The binder covers a largely helical surface of a tetratricopeptide repeat protein from an unclassified Nostoc, where exposed hydrophobic side chains lie among polar and charged ones. The target sequence may represent a single domain of that protein. All structures and outcomes here come from computation, and none has been measured in the laboratory.

Target sequence: MNCLGIIYADKGDVDEAIALFNQSLEITERIGDVQTKAATLYQLGRIYANKGEVDRAIALYNKSLEIEERIGNVQGKAATLHQLGILYANKGEVD

Starting sequence of the 84-residue minibinder: MSSKPFEELKKLLAKGDRKATIRRLDEGDTVLAEIKDKDGKVVYSFTVNLEDPSEDDKEQLATFLDALNEAFDAKLDALFDDDE

Computed backbone of the complex, before any changes:
Amino acid sequence: MNCLGIIYADKGDVDEAIALFNQSLEITERIGDVQTKAATLYQLGRIYANKGEVDRAIALYNKSLEIEERIGNVQGKAATLHQLGILYANKGEVD
Amino acid sequence: MSSKPFEELKKLLAKGDRKATIRRLDEGDTVLAEIKDKDGKVVYSFTVNLEDPSEDDKEQLATFLDALNEAFDAKLDALFDDDE
């Protein structure tokens, strides 16, 4: 039943997207594609933020940032920081 | 080889009603990647053995996963009502 990854991230398809991206994480680790791994962590962070699982989203975004900083992906860092900023604003605990 | 595989995959995924899957076969070391249309017909597929992947295998996997990430990012922006 849960055999398809989803391009649309509506409610019924979110679990399938999570499964697809978890497979992506394992594969990118096995083949050493750290750039794709960082992008996948970023997408998982967005999925969990949409689900309202804020702490999990932050953890995923931070893991993506660690890789982005290490590989010098300035554009990826900016996107992740942007999402973290939105998430913290929505959390209601402004720094 | 063509520099267009990423763009062609993006177009396949952007056609709507396309679904991508990744499954693990053969004790988990073989990856089967597919893109299916709305009728369940496979329109793109490949397999890679992760135990000893060639450089071409790695590139094919990376290209597929990058296209998924970009296509999914665009859909999330629409759903999140990207508020910037």

The binder lays its second helix across target Leu20, Phe21, Ile27 and Gln43, with further contacts from its strands and a loop. Each variant is built on the current lead, meaning the best design so far, and compared with it. Every replacement is in the binder.

## Positions 20 and 72

What happens when the starting design receives Ala20→Pro in the first strand and Phe72→Asn in the second helix?

The variant ranks higher and becomes the current lead. Phe72 lay against target Ala17, Phe21, Gln43 and Ile47. In a shifted pose, Asn72 still touches Phe21 and Ile47 but also hydrogen-bonds to Tyr8 and Gln43, so an amide may suit this partly polar site. Pro20 rests on target Leu20, which alanine only grazed. Either replacement could account for the gain.

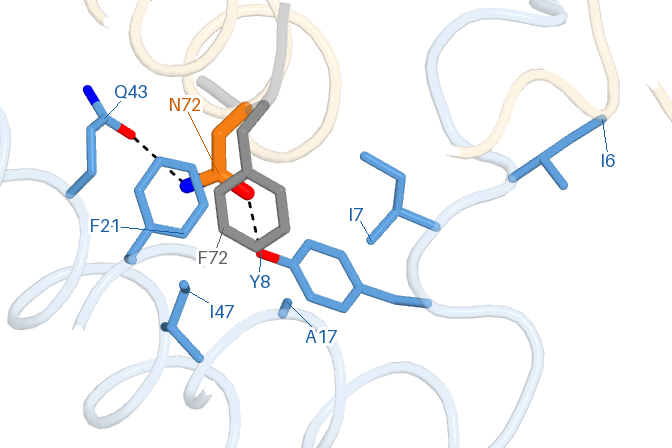
Phe72→Asn is shown near target Tyr8, Phe21 and Gln43, with the old side chain gray, the new one orange and target residues blue. Here and below, any dashes link polar atoms that lie close in one sampled model; the text goes by what most predictions agree on, which may be fewer bonds.

## Positions 17, 18 and 72

How does the current lead respond to Asp17→Gly, Arg18→Val and Asn72→Leu?

It ranks lower. Leu72 keeps nonpolar contact with target Phe21 and Ile47, but its side chain cannot hydrogen-bond to Tyr8 or Gln43. That loss is a plausible cause, since neither new loop residue has a steady target contact.

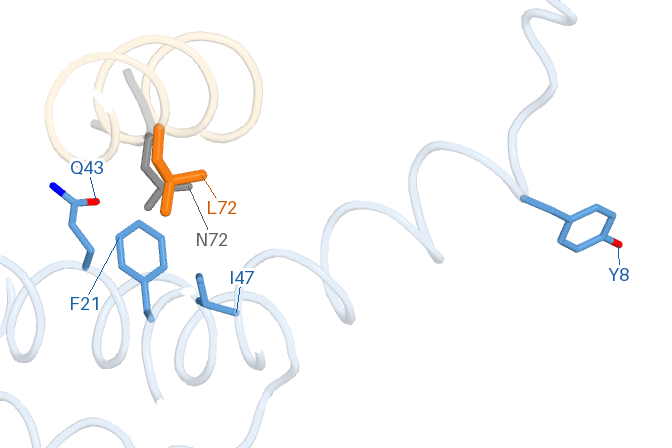
Asn72→Leu is shown with target Tyr8, Phe21, Gln43 and Ile47.

## Positions 16, 29 and 76

What follows from Gly16→Asn, Asp29→Glu and Leu76→Ile?

The ranking hardly moves, and the lead stays. Glu29, in the second strand, preserves the salt bridge to target Arg30. Ile76, in the second helix, keeps target Arg46 while exchanging Tyr8 and Asn50 for Ile47, apparently an even trade. Asn16 has no lasting contact.

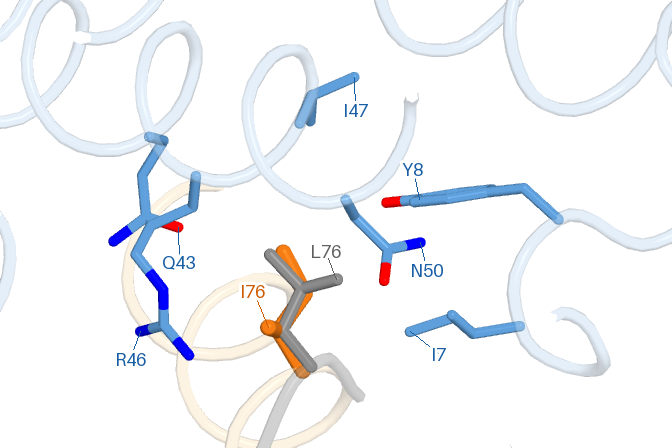
Leu76→Ile appears beside target Tyr8, Arg46, Ile47 and Asn50.

## Positions 18 and 78

Do Arg18→Val and Ala78→Lys alter the ranking?

The variant ranks about level and is not kept. Val18 only brushes target Ile6, and position 78 has no steady partner before or after, so the interface is probably little affected.

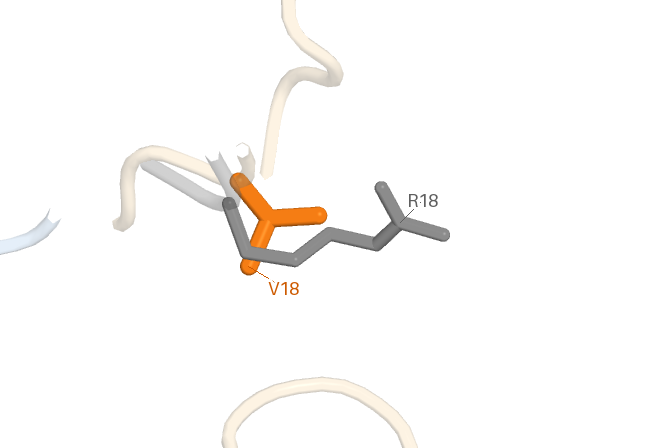
Arg18→Val is shown with no target residue close enough to draw.

## Positions 20, 24 and 69

What is the effect of Pro20→Ala, Arg24→Lys and Asn69→Thr?

Together they are predicted to destabilize the complex greatly. Asn69, in the second helix, hydrogen-bonded to target Thr40 and Gln43, whereas the shorter threonine touches only Ala39. Ala20 loosens the contact with target Leu20, and the pose shifts. Lys24 retains the salt bridge to target Glu26, making the other replacements the likelier causes.

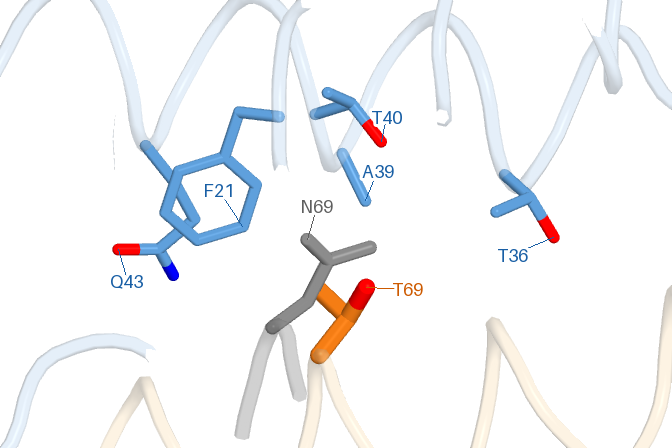
Asn69→Thr is drawn with target Ala39, Thr40 and Gln43.

## Positions 14 and 72

Where do Ala14→Ser and Asn72→Ile leave the design?

They leave it ranked lower. Ile72 leans on target Ala17 and Phe21 without the hydrogen bonds of asparagine, echoing the leucine variant and suggesting that nonpolar contact alone serves this site less well. Ser14, in the first helix, loses only faint contacts with target Cys3 and Leu4.

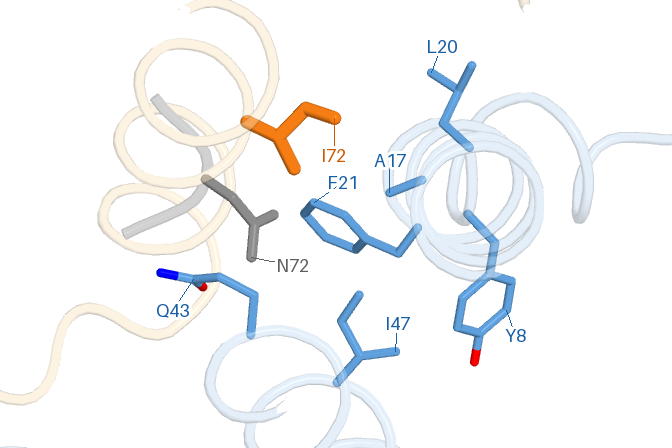
Asn72→Ile is shown among target Tyr8, Ala17, Phe21 and Gln43.

## Positions 61, 75 and 76

How does the second helix take Leu61→Phe, Lys75→Ile and Leu76→Ile?

This combination ranks lower. Phe61 keeps target Ile27 but loses Ile31, and binder Ile22 and Leu65 both come away from Ile27, so the ring may crowd this hydrophobic patch. Ile75 gives up a positive charge and contact with target Ile6. Ile76 was tolerated earlier, which points toward the other replacements.

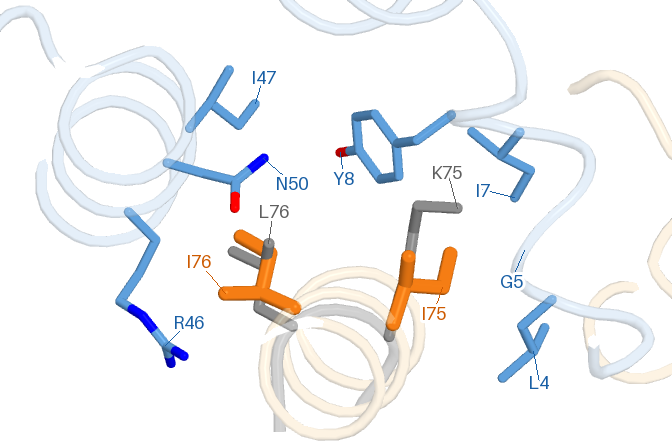
Lys75→Ile and Leu76→Ile are shown with target Leu4, Ile7, Tyr8, Arg46 and Ile47.

## Positions 51, 65 and 76

What comes of Glu51→Lys, Leu65→Met and Leu76→Phe?

The ranking is essentially unchanged, so the lead stands. Flexible, nonpolar Met65 retains leucine's contacts with target Ser24, Ile27 and Thr36 and adds Thr28. Phe76 reaches target Ile7 and Ile47, but binder Asp77 loses its salt bridge to Arg46, perhaps offsetting the gains. Loop position 51 remains at the fringe of target Arg30.

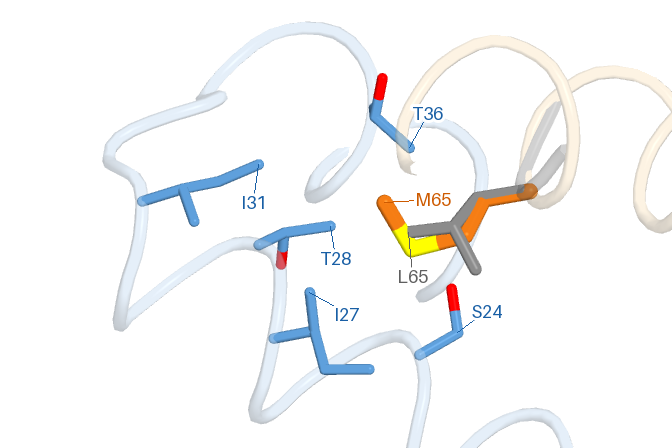
Leu65→Met appears with target Ser24, Ile27, Thr28 and Thr36.

## Positions 16, 19 and 22

How do Gly16→Ile, Lys19→Gln and Ile22→Phe fare?

They are predicted to destabilize the complex. In the first strand, Gln19 trades a salt bridge with target Glu16 for a hydrogen bond to the Asp13 backbone. Phe22 adds target Ser24 to its contacts, but binder Leu65 loses Ile27, again suggesting crowding. Ile16 finds no steady partner.

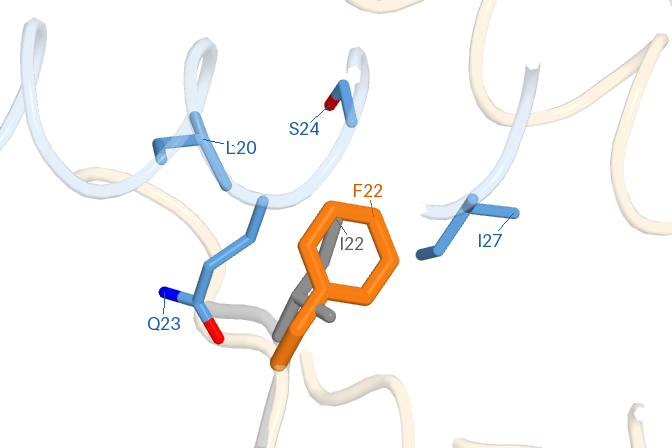
Ile22→Phe is drawn against target Leu20, Gln23, Ser24 and Ile27.

## Positions 21 and 78

What do Thr21→Val and Ala78→Lys do?

They make no appreciable difference to the ranking and are dropped. Valine resembles threonine in shape and, like it, only skims target Leu20 from the first strand. Lys78 again has no steady contact.

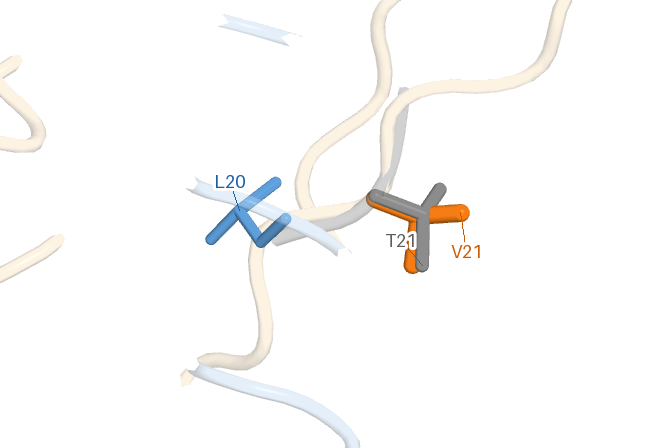
Thr21→Val is shown beside target Leu20.

## Positions 14, 50 and 76

Where does a variant with Ala14→Val, Leu50→Met and Leu76→Phe rank?

It sits about even with the current lead, which remains. Met50 stays against target Arg30 and adds a backbone hydrogen bond, while Val14 holds no contact. Phe76 again reaches target Ile7 and Ile47, but binder Asn72 loses its packing against Tyr8 and Ile47. The ring seems to redistribute contact without net benefit.

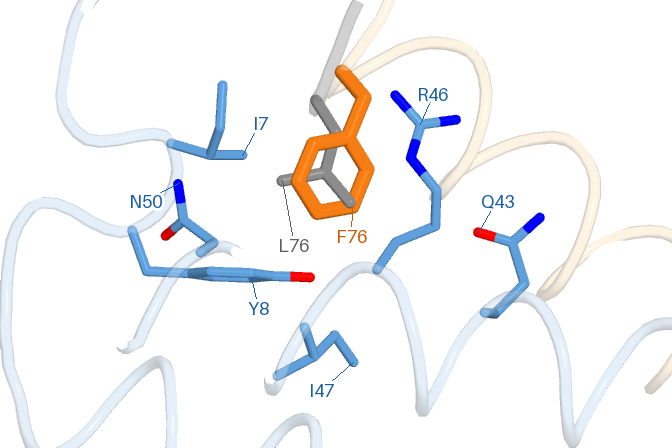
Leu76→Phe is shown with target Ile7, Tyr8, Arg46, Ile47 and Asn50.

## Positions 17, 65 and 79

What results from Asp17→Tyr, Leu65→Glu and Leu79→Tyr?

The variant ranks far lower. No reliable binding arrangement emerges, so its contacts cannot be read. Positions 17 and 79 were peripheral, whereas Leu65 sat against target Ser24, Ile27 and Thr36. The cost of burying a carboxylate there is a reasonable suspect.

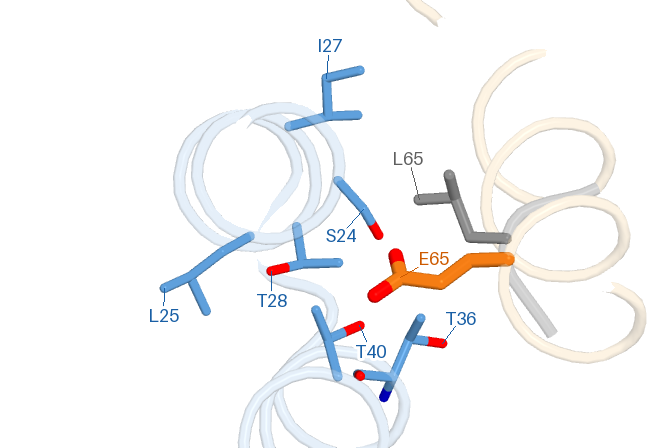
Leu65→Glu is shown near target Ser24, Ile27 and Thr36, with the variant laid onto the earlier design's pose.

## Positions 16, 68 and 75

How do Gly16→Glu, Leu68→Asn and Lys75→Leu affect the complex?

The prediction is a large destabilization. Leu68, in the second helix, covered target Leu20 and Phe21, and polar Asn68 scarcely reaches them, probably leaving greasy surface poorly buried. Leu75 keeps target Ile7 and Tyr8 but loses Leu4 and Ile6 as the pose shifts. Glu16 makes no steady contact.

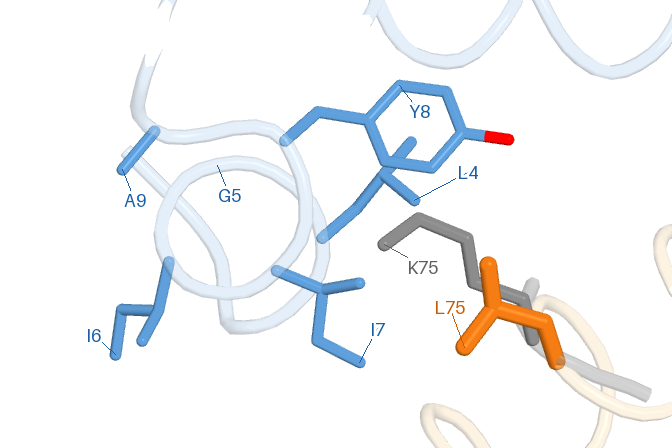
Lys75→Leu appears with target Leu4, Ile6, Ile7 and Tyr8.

## Positions 65, 69 and 73

What happens with Leu65→Val, Asn69→Met and Asp73→Thr, all in the second helix?

The design ranks much lower. The smaller Val65 loses target Ser24 and Ile27. Met69 fills space near target Thr40 and Gln43 without asparagine's hydrogen bonds, and Thr73 still bonds to Gln43 but forfeits the salt bridge to Arg46. The pose shifts, and any of these losses could contribute.

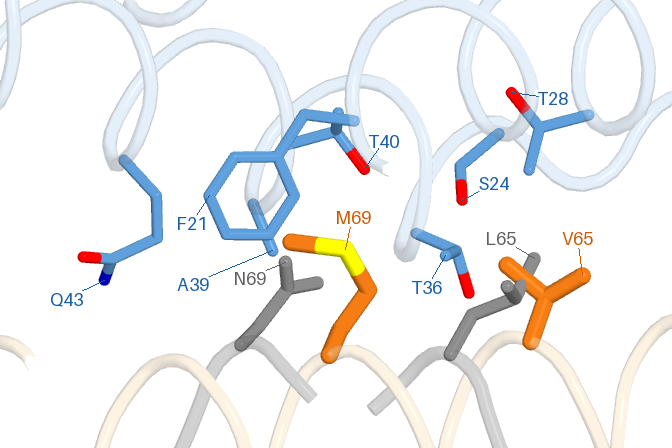
Asn69→Met and Leu65→Val are shown with target Ser24, Thr36, Thr40 and Gln43.

## Positions 16, 18 and 62

What is the outcome of Gly16→Asp, Arg18→Val and Ala62→Ser?

The set is predicted to stabilize the complex, and all three replacements pass into the new current lead. Ala62, in the second helix, only grazed target Asp33 and Thr36, while serine's hydroxyl hydrogen-bonds to Asp33. This is the most visible explanation, although Asp16 and Val18, which lack steady target contacts, could act indirectly through their loop.

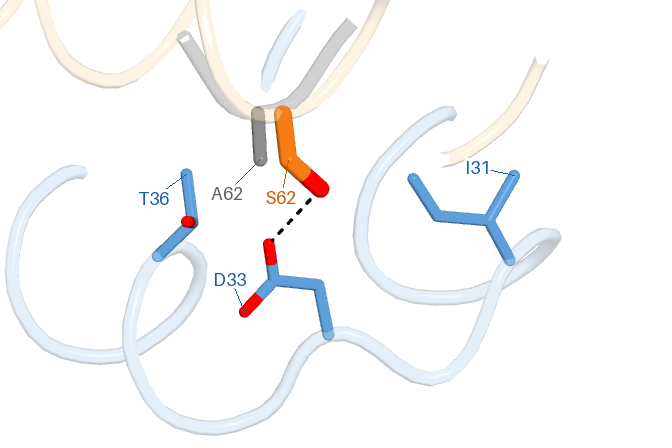
Ala62→Ser is drawn with target Ile31, Asp33 and Thr36.

## Positions 50, 65 and 76

How does this lead respond to Leu50→Phe, Leu65→Phe and Leu76→Tyr?

Its rank falls. Phe50 gains target Ile27 and Phe65 keeps leucine's partners, but binder Ile22 loses Ile27. Tyr76 leaves target Tyr8 for Ile47 and Asn50, while binder Phe80 loses Asn50. The rings appear to displace neighboring contacts as they make their own.

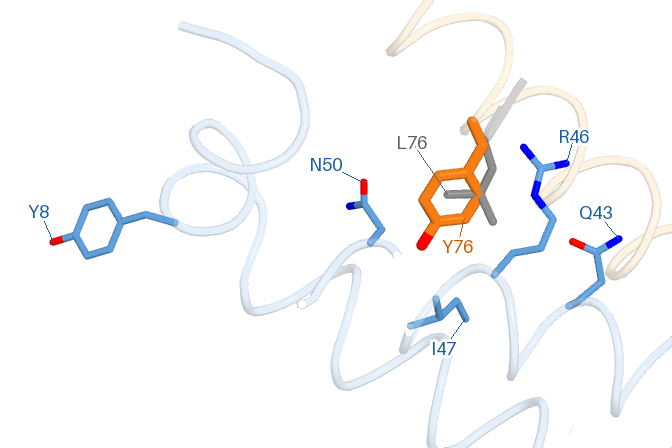
Leu76→Tyr is shown with target Tyr8, Arg46, Ile47 and Asn50.

## Positions 19 and 79

What changes with Lys19→Arg and Leu79→Met?

The ranking stays much the same, and neither is adopted. Arg19 forms salt bridges with target Asp13 and Glu16, and Met79, in the second helix, meets target Ile7. The contacts do not explain the lack of gain, though salt bridges at an exposed edge often contribute little.

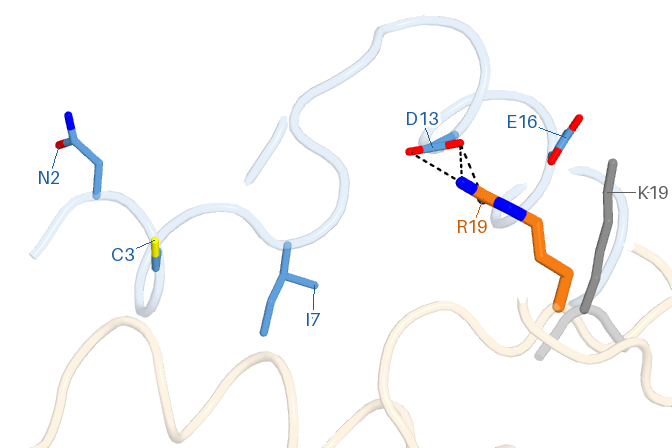
Lys19→Arg appears near target Asp13 and Glu16.

## Positions 22, 23 and 65

What do Ile22→Val, Arg23→Glu and Leu65→Arg bring?

They bring a far lower ranking. The binder cannot be placed on the target with confidence. Arg23 had no steady contact, but Ile22 and Leu65 both met target Ile27. As with glutamate, a charge at position 65 may be incompatible with that patch, and the shorter Val22 could add to the loss.

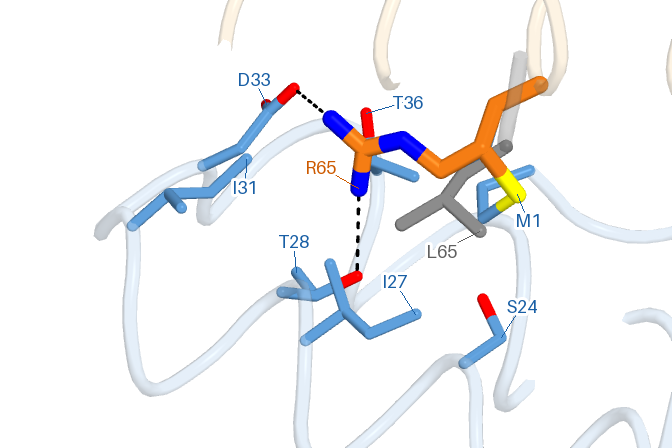
Leu65→Arg is shown with target Ser24, Ile27, Thr28 and Thr36.

## Positions 72 and 75

How do Asn72→Ile and Lys75→Glu compare with the current lead?

They are predicted to destabilize the complex severely. Ile72 touches target Tyr8 and Phe21 but loses the hydrogen bond to Gln43. Glu75 leaves target Tyr8 for Gly5, and the pose shifts. The earlier Ile72 variant fell less, so the charge reversal may add to the damage, although the lead has changed since then.

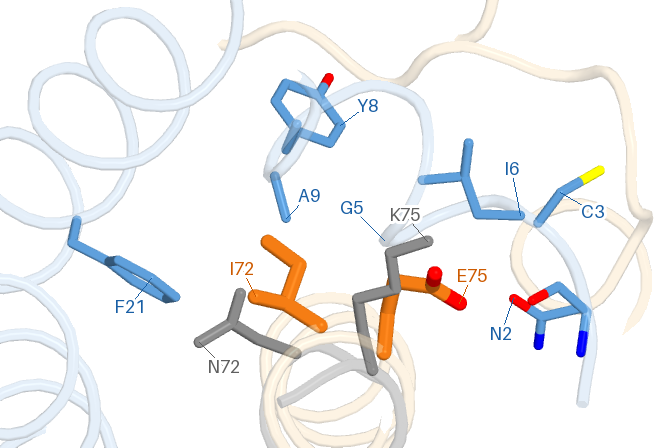
Asn72→Ile and Lys75→Glu are shown with target Gly5, Tyr8 and Phe21.

## The overall best design

The best design carries Gly16→Asp, Arg18→Val, Ala20→Pro, Ala62→Ser and Phe72→Asn. It ranks far higher than the start, and its interface is predicted with confidence.

Final sequence: MSSKPFEELKKLLAKDDVKPTIRRLDEGDTVLAEIKDKDGKVVYSFTVNLEDPSEDDKEQLSTFLDALNEANDAKLDALFDDDE

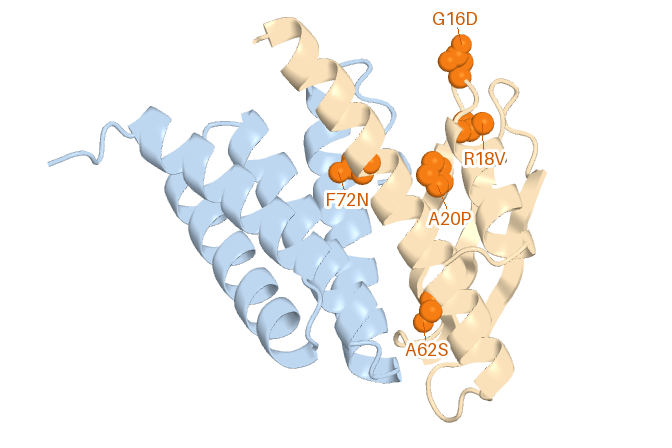
The whole final complex is shown with the target pale blue, the binder pale orange and side chains that differ from the start as orange spheres.

## What this target wants

The predictions favor medium-sized aliphatic side chains over target Leu20, Phe21, Ile27 and Ile31, supplied by binder Ile22, Leu61, Leu65 and Leu68. Methionine is tolerated at position 65, and position 76 accepts leucine, isoleucine or phenylalanine beside target Arg46.

Along the polar stretch, they favor hydrogen-bonding partners: binder Ser62 for target Asp33, Asn69 for Thr40, Asn72 for Gln43, and Asp73 for Gln43 and Arg46. Binder Lys75, against target Tyr8, also appears worth keeping, since every variant replacing it ranks lower.

Because the replacements come in groups, these individual preferences are inferences. The predictions argue most strongly against a charge at binder position 65, a polar residue at 68 and the loss of Asn69. They also disfavor aliphatic residues at 72 and aromatic rings crowded around target Ile27.